The starting design was a 90-residue minibinder that rested its second and third helices against strands and loops of a Magnaporthales protein, the ubiquitin 3 binding protein But2 C-terminal domain-containing protein.

Target sequence, possibly a single domain: MQFTTVLVALLATAVSAAPAPAEVSKRACQFVAASPPGVSVSKGSPQGVAFYPPSSAVGACQLEAYFPAGFAISSSGAAAVNVIDVNGNSPGSIVGTITFASSPTEPTRRFINSFGCRSYMAYRLEIAGAGPGSVSFPATPGAGLRMSHSC

Starting binder: GLTEEQKKVIEELRKLHEEMKKVLEEFKEELKKNPSERVKELYEFQKDYLKNYKKQIDKGGYTLEELKQMLKYMKKGYKKLKEIVEELRA

Predicted structure:
């Protein structure tokens, strides 16, 4: 390990200091990637996405977008995306709106919404505005839409 | 050029996509028997989900690790689609 095992150890050190009877490390966030992991949405051409949290998930499932520094995202026009519930408590409802963006120099993490975890969670992505717009990015492990849980 | 291992995973993805299309046709038949707005919405989601996966497979340009991740989650999607259809039949 040449990428400085010390850096990995520093990333593993949680600043959550609550004196709880349960071990704080048992609540370190875990992630479930989107299926499919890539995004390709344009006006009139929505995309479905699913998540499969494990039965062991603790606490809420938080839907978010994560991109490492310099991650390439292709977009045109008004590219804000509605996230629409398909298989939850409010089917058909918009549960969040996001414009996918990355930073050239820093990782980014953008929160969309929080839900009770279910073994199957499905959403429809569609361009929010009335005009032409598109956004896409490739399937890349650890990047894109994900759910955090067991935080 | 694609490696032999990448070609193998792509072929698995294509076969799985065809199997999921068969289950989607079963879903369509269940919708005809018991039409409801909720069941129709789930059917349309699965149809769009499968179309998008095919578009991603056909686009190409993925590393082996990206292809393996796609296969992992497409297998989960296949199992879930079969579960949904089975629940509709019950």

From helix 2, the binder's Phe45 lay among target residues Gly48, Val49, Val86, Ala122 and Tyr123, while its Tyr49, Tyr53 and Gln56 followed the target loop from Ser35 to Gly38. Binder Tyr62, between the helices, met target Ala139, and helix 3 added contacts that included target Pro141, Pro37 and Tyr52. All structures and effects on binding described here were inferred by computation, not seen in experiments. Each mutant was built on, and compared with, the best design so far, called the template.

The first mutant, Y49F, removed the hydroxyl from a binder tyrosine that hydrogen-bonded to target Ser35 and lay against Ser35 and Pro36. The substitution was predicted to be advantageous and entered the template. Phe49 lost the hydrogen bond but kept the packing and reached target Ala50, although binder Phe45 slipped off target Val49. The site may have suited a plain hydrophobic ring because burying a hydroxyl can cost more than its hydrogen bond repays.

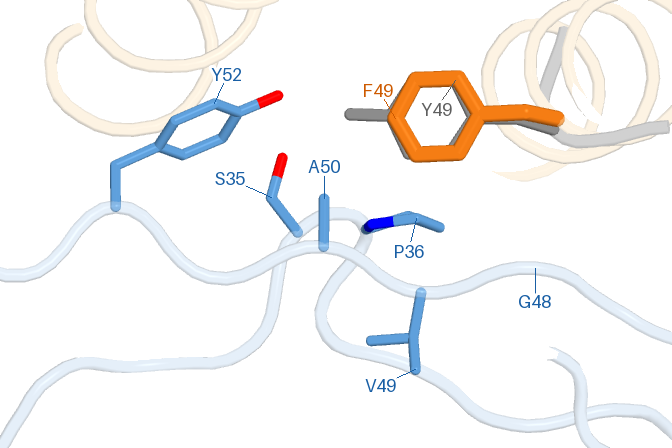
Y49F beside target Ser35, Pro36 and Ala50, with the old side chain gray, the new one orange and target residues blue. The close-ups each come from a single predicted structure, whose polar contacts are dashed; the text goes by what most predictions agree on, which may be fewer bonds.

F45Q put an amide in place of the binder ring that touched target Gly48, Val86 and Ala122. It was predicted to be severely damaging, and the binder could no longer be placed reliably on the target. A flexible, polar glutamine probably filled this largely nonpolar site less well than a flat ring.

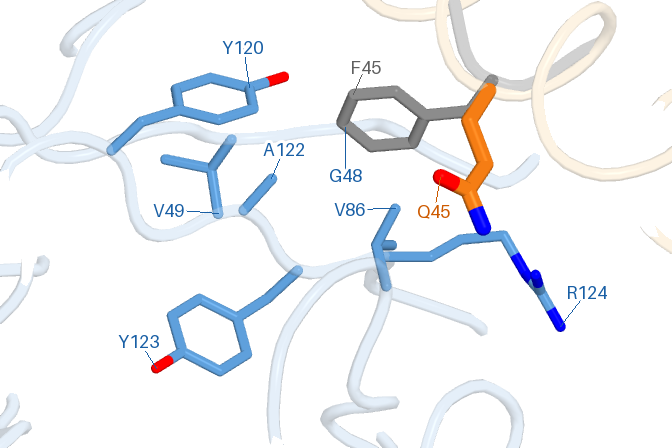
F45Q laid onto the template's pose, near target Gly48, Val86, Ala122 and Tyr123.

In F49V + Y73F, two binder rings changed: Phe49, which met target Ser35, Pro36 and Ala50, and Tyr73, which met target Ser35 and Tyr52. The pair came out as highly damaging in the prediction, with no dependable bound structure. Valine is short and a poor helix former, which made it a plausible culprit, but the two effects were not separated.

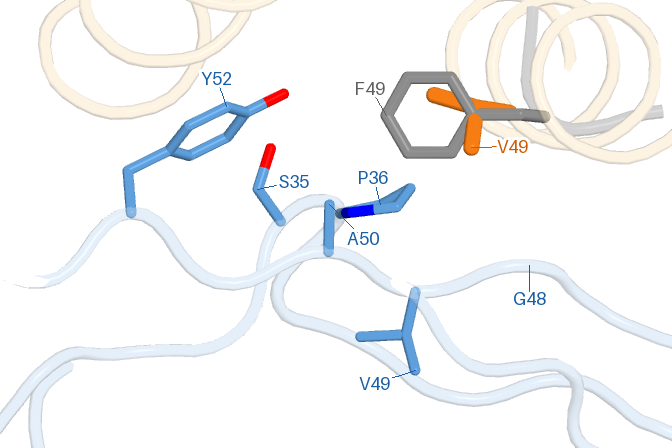
F49V with target Ser35, Pro36 and Ala50.

L42I + Y62F reshaped a binder leucine that grazed target Val86 and took the hydroxyl from the tyrosine resting on target Ala139. Together they were predicted to be very damaging, and no trustworthy complex emerged. The old contacts did not explain so large a loss from such conservative changes.

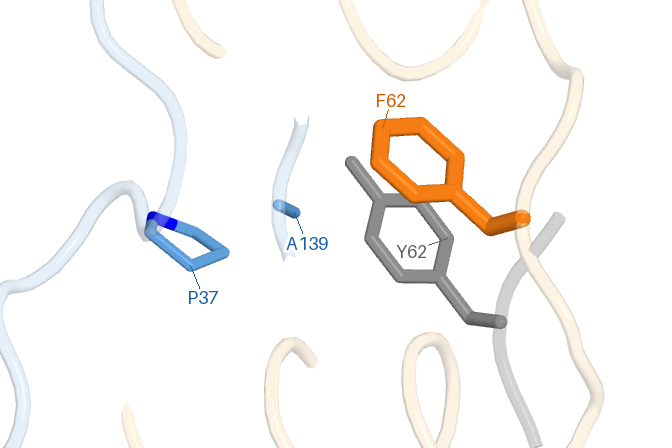
Y62F next to target Pro37 and Ala139.

Binder Tyr53 hydrogen-bonded to target Ser35 and pressed against Ser35 and Pro36. Replacing it, in Y53M, was predicted to be strongly damaging and left the binding arrangement uncertain. Methionine is hydrophobic but offers neither a rigid face for the proline nor a hydroxyl for the serine, and either loss could have mattered.

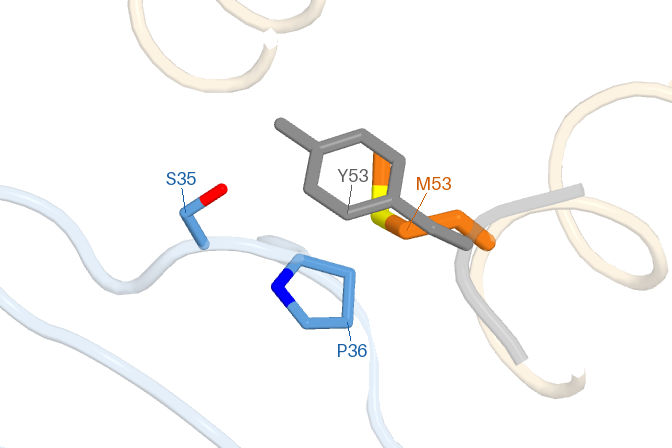
Y53M beside target Ser35 and Pro36.

R38K + Y62K introduced two lysines. Binder Arg38 had hydrogen-bonded to the backbone of target Val86 and touched Pro91, while binder Tyr62 had covered target Ala139. The prediction rated this mutant as damaging. Neither lysine kept a lasting contact, and binder Gln56 lost its hold on target Gly38. Lysine may have lacked the reach of the arginine, the flat surface of the tyrosine, or both.

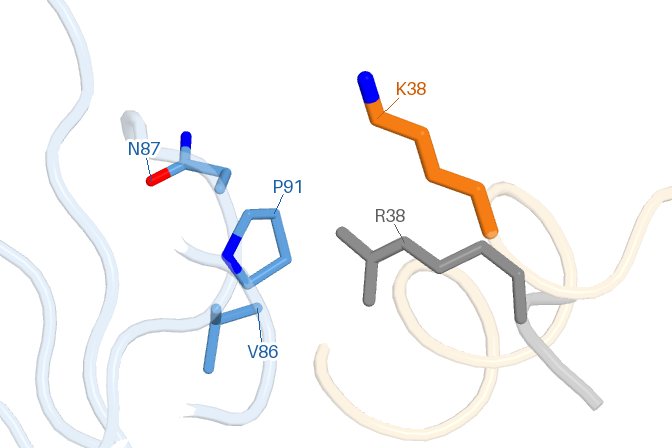
R38K near target Val86, Asn87 and Pro91.

Y62H changed only the binder's loop tyrosine over target Ala139. It was predicted to be tolerated, with no real difference, so the template kept tyrosine. Histidine only brushed the alanine, suggesting that close packing there was not essential.

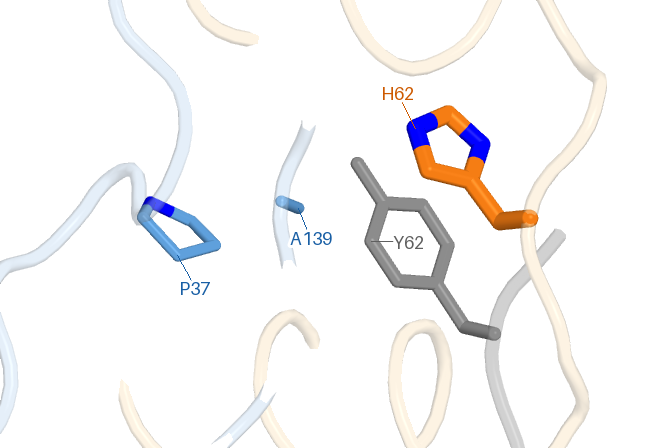
Y62H with target Pro37 and Ala139.

The mutant K51R + Q56F altered binder Lys51, which had no stable partner on the target, and Gln56, which touched target Pro36 and Gly38 and hydrogen-bonded to the Gly38 backbone. Predicted to be advantageous, it became the template. Arg51 formed hydrogen bonds to target Ser45 and the Pro46 backbone, and Phe56 spread over target Pro36, Gly38 and Val39. Elsewhere, binder Asn52 gained a bond to the target's Gly48 backbone and binder Phe45 reached target Val49 and Tyr123, while binder Phe49 left target Ala50. Longer polar reach and broader nonpolar cover could each have helped.

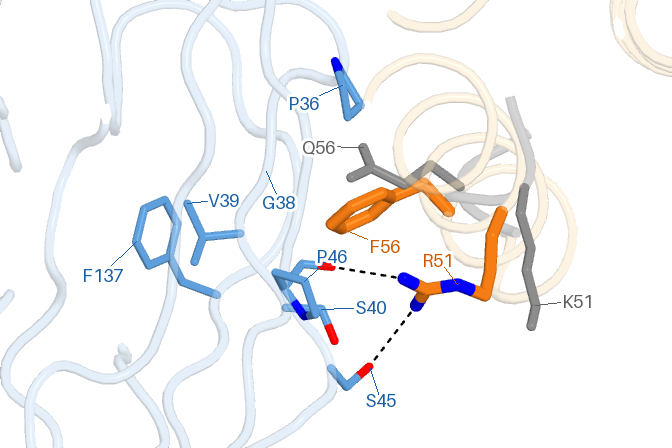
K51R + Q56F among target Pro36, Gly38, Val39, Ser45 and Pro46.

Q46R + F49R placed arginines at binder Gln46, a hydrogen-bond partner of target Tyr120, and Phe49, which sat on target Ser35 and Pro36. The predicted effect was severely damaging, and no reliable placement was found. A charge at position 49 was probably costly against such an uncharged surface, though Arg46 may have contributed.

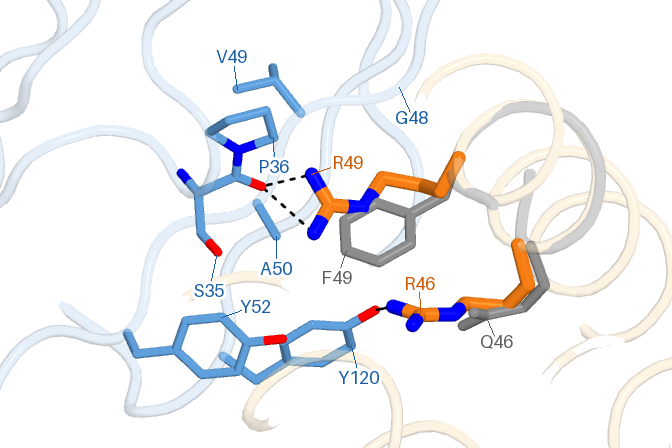
Q46R + F49R near target Ser35, Pro36 and Tyr120.

F45H + E66L changed the binder ring surrounded by target Gly48, Val49, Val86, Ala122 and Tyr123, along with a glutamate touching target Pro141. This combination was predicted to be advantageous, and both substitutions were carried forward. His45 kept most of the packing and hydrogen-bonded to the backbones of target Val49 and Tyr123, while Leu66 covered target Ala139 and Pro141. Binder Phe49 and Tyr73 also picked up target Gly48 and Ala33, respectively. Histidine may have fitted where glutamine had not because it carries its polar atoms on a flat ring, and leucine seemed a natural match for alanine and proline. Neither could be credited alone.

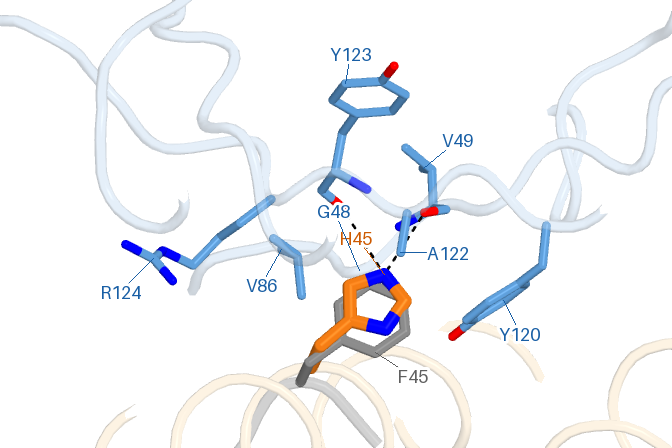
F45H amid target Gly48, Val49, Val86, Ala122 and Tyr123.

G77E added a charged side chain where a binder glycine in helix 3 made only glancing contact with target Tyr52. It was predicted to be highly damaging, leaving no credible bound arrangement. The glycine probably left room for the target to approach, so its sparse contacts need not have meant free space.

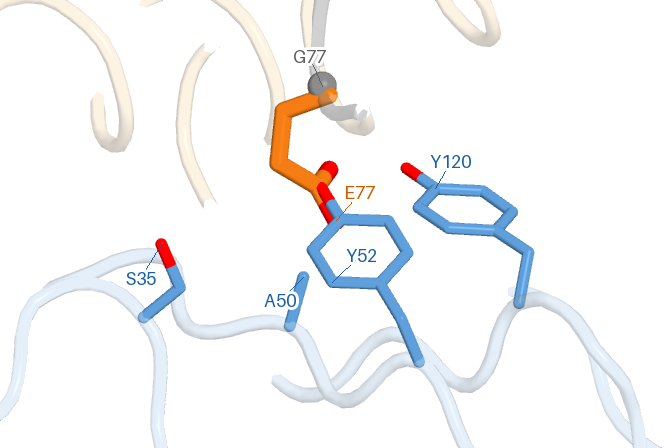
G77E overlaid on the template's pose, with target Ser35, Ala50, Tyr52 and Tyr120.

Q46H + F49V exchanged the binder glutamine bonded to target Tyr120 and the phenylalanine lying on target Ser35, Pro36 and Gly48. In the prediction this was very damaging. His46 kept the bond to Tyr120 and added packing, but Val49 no longer reached Ser35. Binder His45 and Asn52 lost their bonds to the backbones of target Val49 and Gly48, though His45 now packed against that valine, and binder Tyr62 left target Ala139. Since both mutants containing F49V fared badly, the missing ring was the likelier cause.

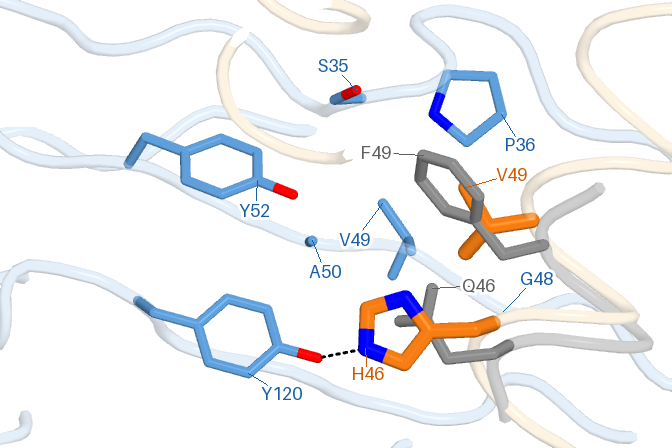
Q46H + F49V beside target Ser35, Pro36, Gly48 and Tyr120.

E41M + Y53K replaced binder Glu41, salt-bridged to target Arg124, and Tyr53, on target Ser35 and Pro36. The pair was predicted to be strongly damaging. Met41 traded the salt bridge for contact with target Pro91 and Gly92, while Lys53 still bonded to Ser35 and touched Pro36. The binder's bonds to the backbones of target Val49 and Gly48 again disappeared. Taken with Y53M, this hinted that position 53 needed its ring, although the lost salt bridge could also have been responsible.

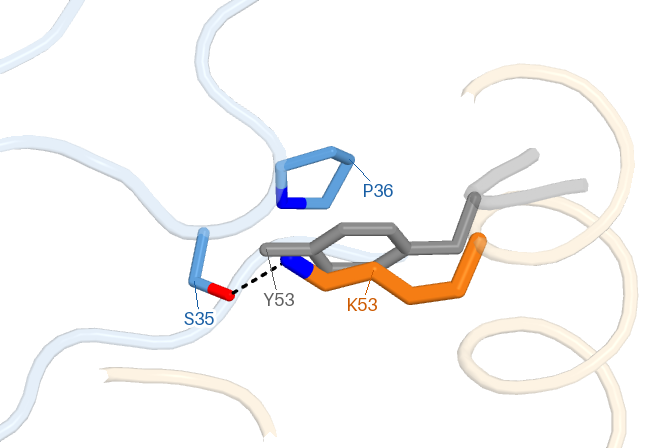
Y53K next to target Ser35 and Pro36.

F56Q + L66E restored two starting residues, removing the binder's phenylalanine from target Pro36, Gly38 and Val39 and its leucine from target Ala139 and Pro141. The reversal was predicted to be severely damaging. Gln56 recovered its bond to the Gly38 backbone but touched only that residue, and Glu66 met only Pro141. Binder Asn52 lost its backbone bond, and binder Tyr62 and Met70 parted from target Ala139 and Pro37. Nonpolar cover at one or both sites apparently outweighed the regained hydrogen bond.

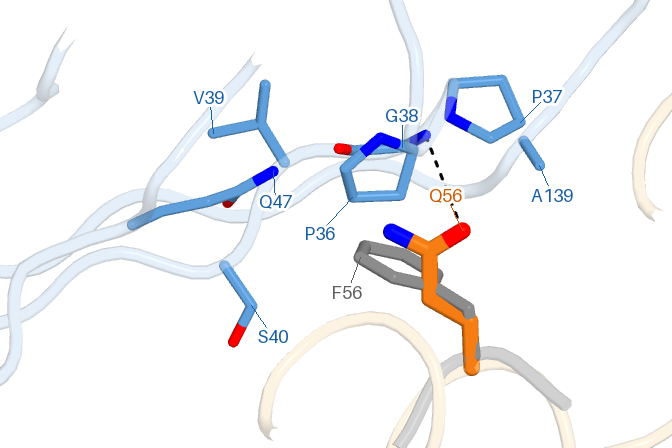
F56Q near target Pro36, Gly38 and Val39.

L42I was then made alone, at a binder leucine that skimmed target Val86 and Asn87. It was predicted to be tolerated, and the template stayed unchanged. Isoleucine just reached Val86, as might be expected at the rim of an interface. This turned suspicion for the earlier L42I + Y62F result toward Phe62 or the combination, although the template had since changed.

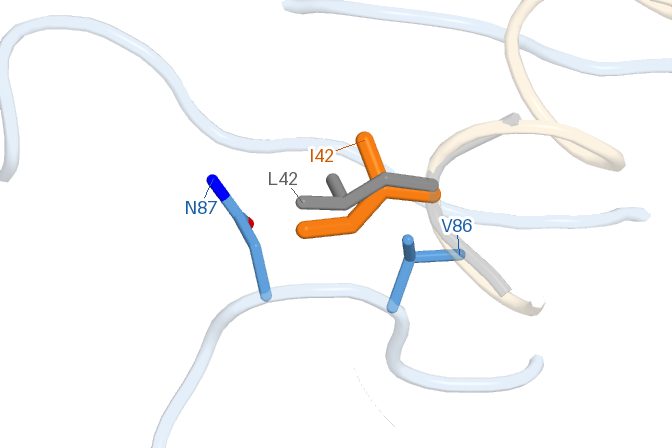
L42I with target Val86 and Asn87.

Y43F removed a hydroxyl from a helix 2 tyrosine that had no persistent contact with the target. The predicted effect was neutral, and the substitution was not kept. Binder Phe43 likewise stayed clear of the target, which probably explained the indifference.

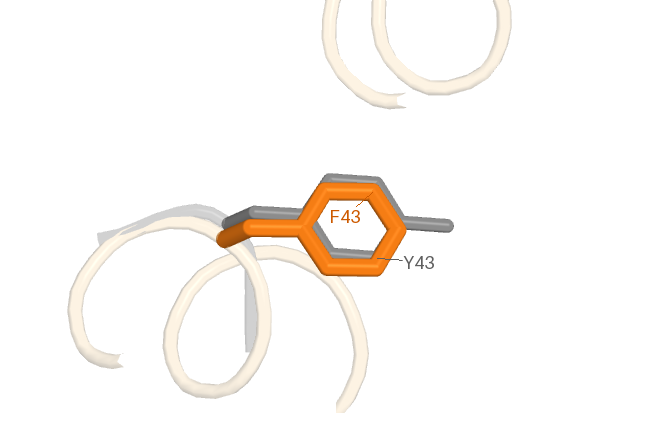
Y43F, with no target residue close enough to be drawn.

H45K + Y62M replaced the binder histidine bonded to the backbones of target Val49 and Tyr123, together with the tyrosine on target Ala139. This mutant was predicted to be highly damaging and gave no convincing complex. Lysine probably could not reproduce the ring's fit, in line with F45Q, but a share for Met62 could not be excluded.

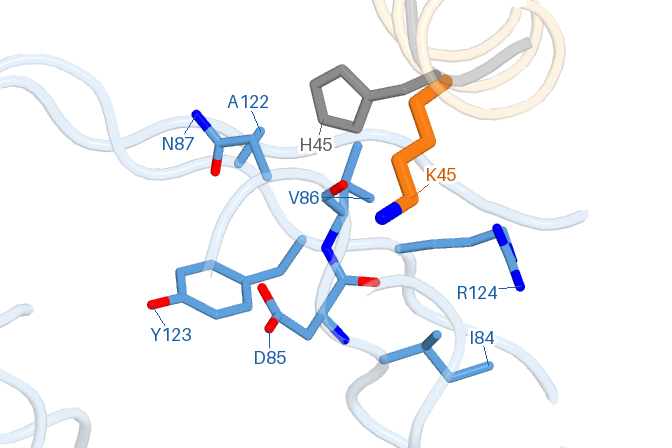
H45K laid onto the template's pose, near target Val86, Ala122, Tyr123 and Arg124.

L42K + Y73D put charges at binder Leu42, lightly touching target Val86 and Asn87, and Tyr73, lying on target Ala33, Ser35 and Tyr52. The pair was predicted to be tolerated, without a gain, and was not adopted. Lys42 grazed Val86, Asp73 stayed against Ser35 and Tyr52, and binder Asn52 moved its backbone bond from target Gly48 to Ser40. The ring at position 73 therefore seemed dispensable.

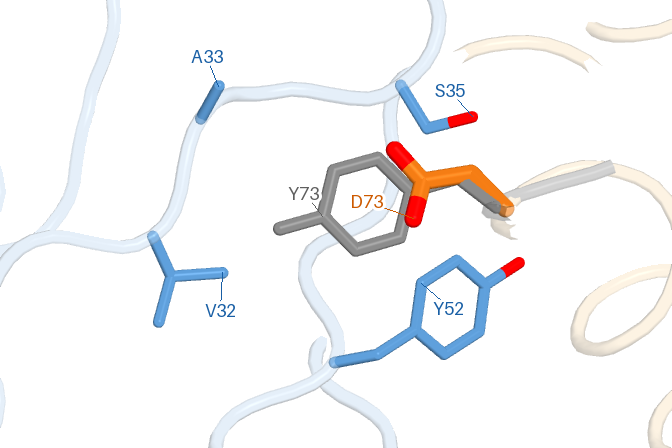
Y73D beside target Ala33, Ser35 and Tyr52.

The best design overall carried F45H + Y49F + K51R + Q56F + E66L. Its interface was modelled with confidence, and these substitutions together were predicted to be strongly advantageous over the start.

Final binder: GLTEEQKKVIEELRKLHEEMKKVLEEFKEELKKNPSERVKELYEHQKDFLRNYKKFIDKGGYTLELLKQMLKYMKKGYKKLKEIVEELRA

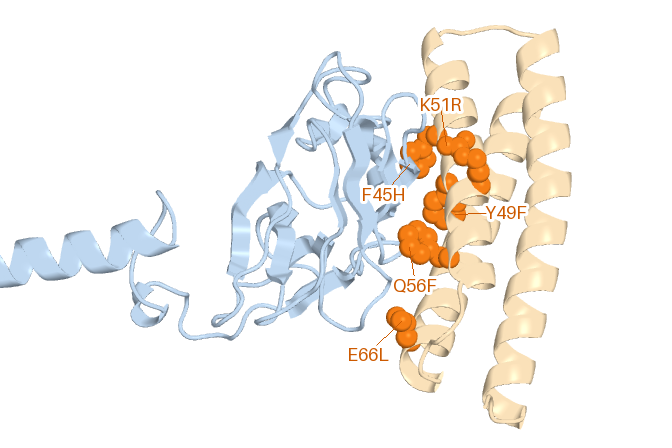
The whole final complex, with the target pale blue, the binder pale orange and side chains that differ from the start as orange spheres.

Against this target, the predictions favored a row of rings along binder helix 2. Position 45 suited histidine or phenylalanine, with histidine also able to bond to the backbones of target Val49 and Tyr123. Binder position 49 did best with phenylalanine and 53 with tyrosine, both over target Ser35 and Pro36. The best design extended its nonpolar cover with Phe56 on target Pro36, Gly38 and Val39 and with Leu66 on target Ala139 and Pro141, though neither was tested alone. Around these, binder Glu41, Gln46, Arg51 and Asn52 supplied polar links to target Arg124, Tyr120 and the backbones of Pro46 and Gly48, respectively.

Binder positions 42, 43 and 73 allowed some variation, and 62 accepted tyrosine or histidine. The predictions argued against exchanging the rings at 45, 49 or 53 for short, flexible or charged side chains, against returning 56 and 66 together to polar residues, and against glutamate in place of the binder's Gly77.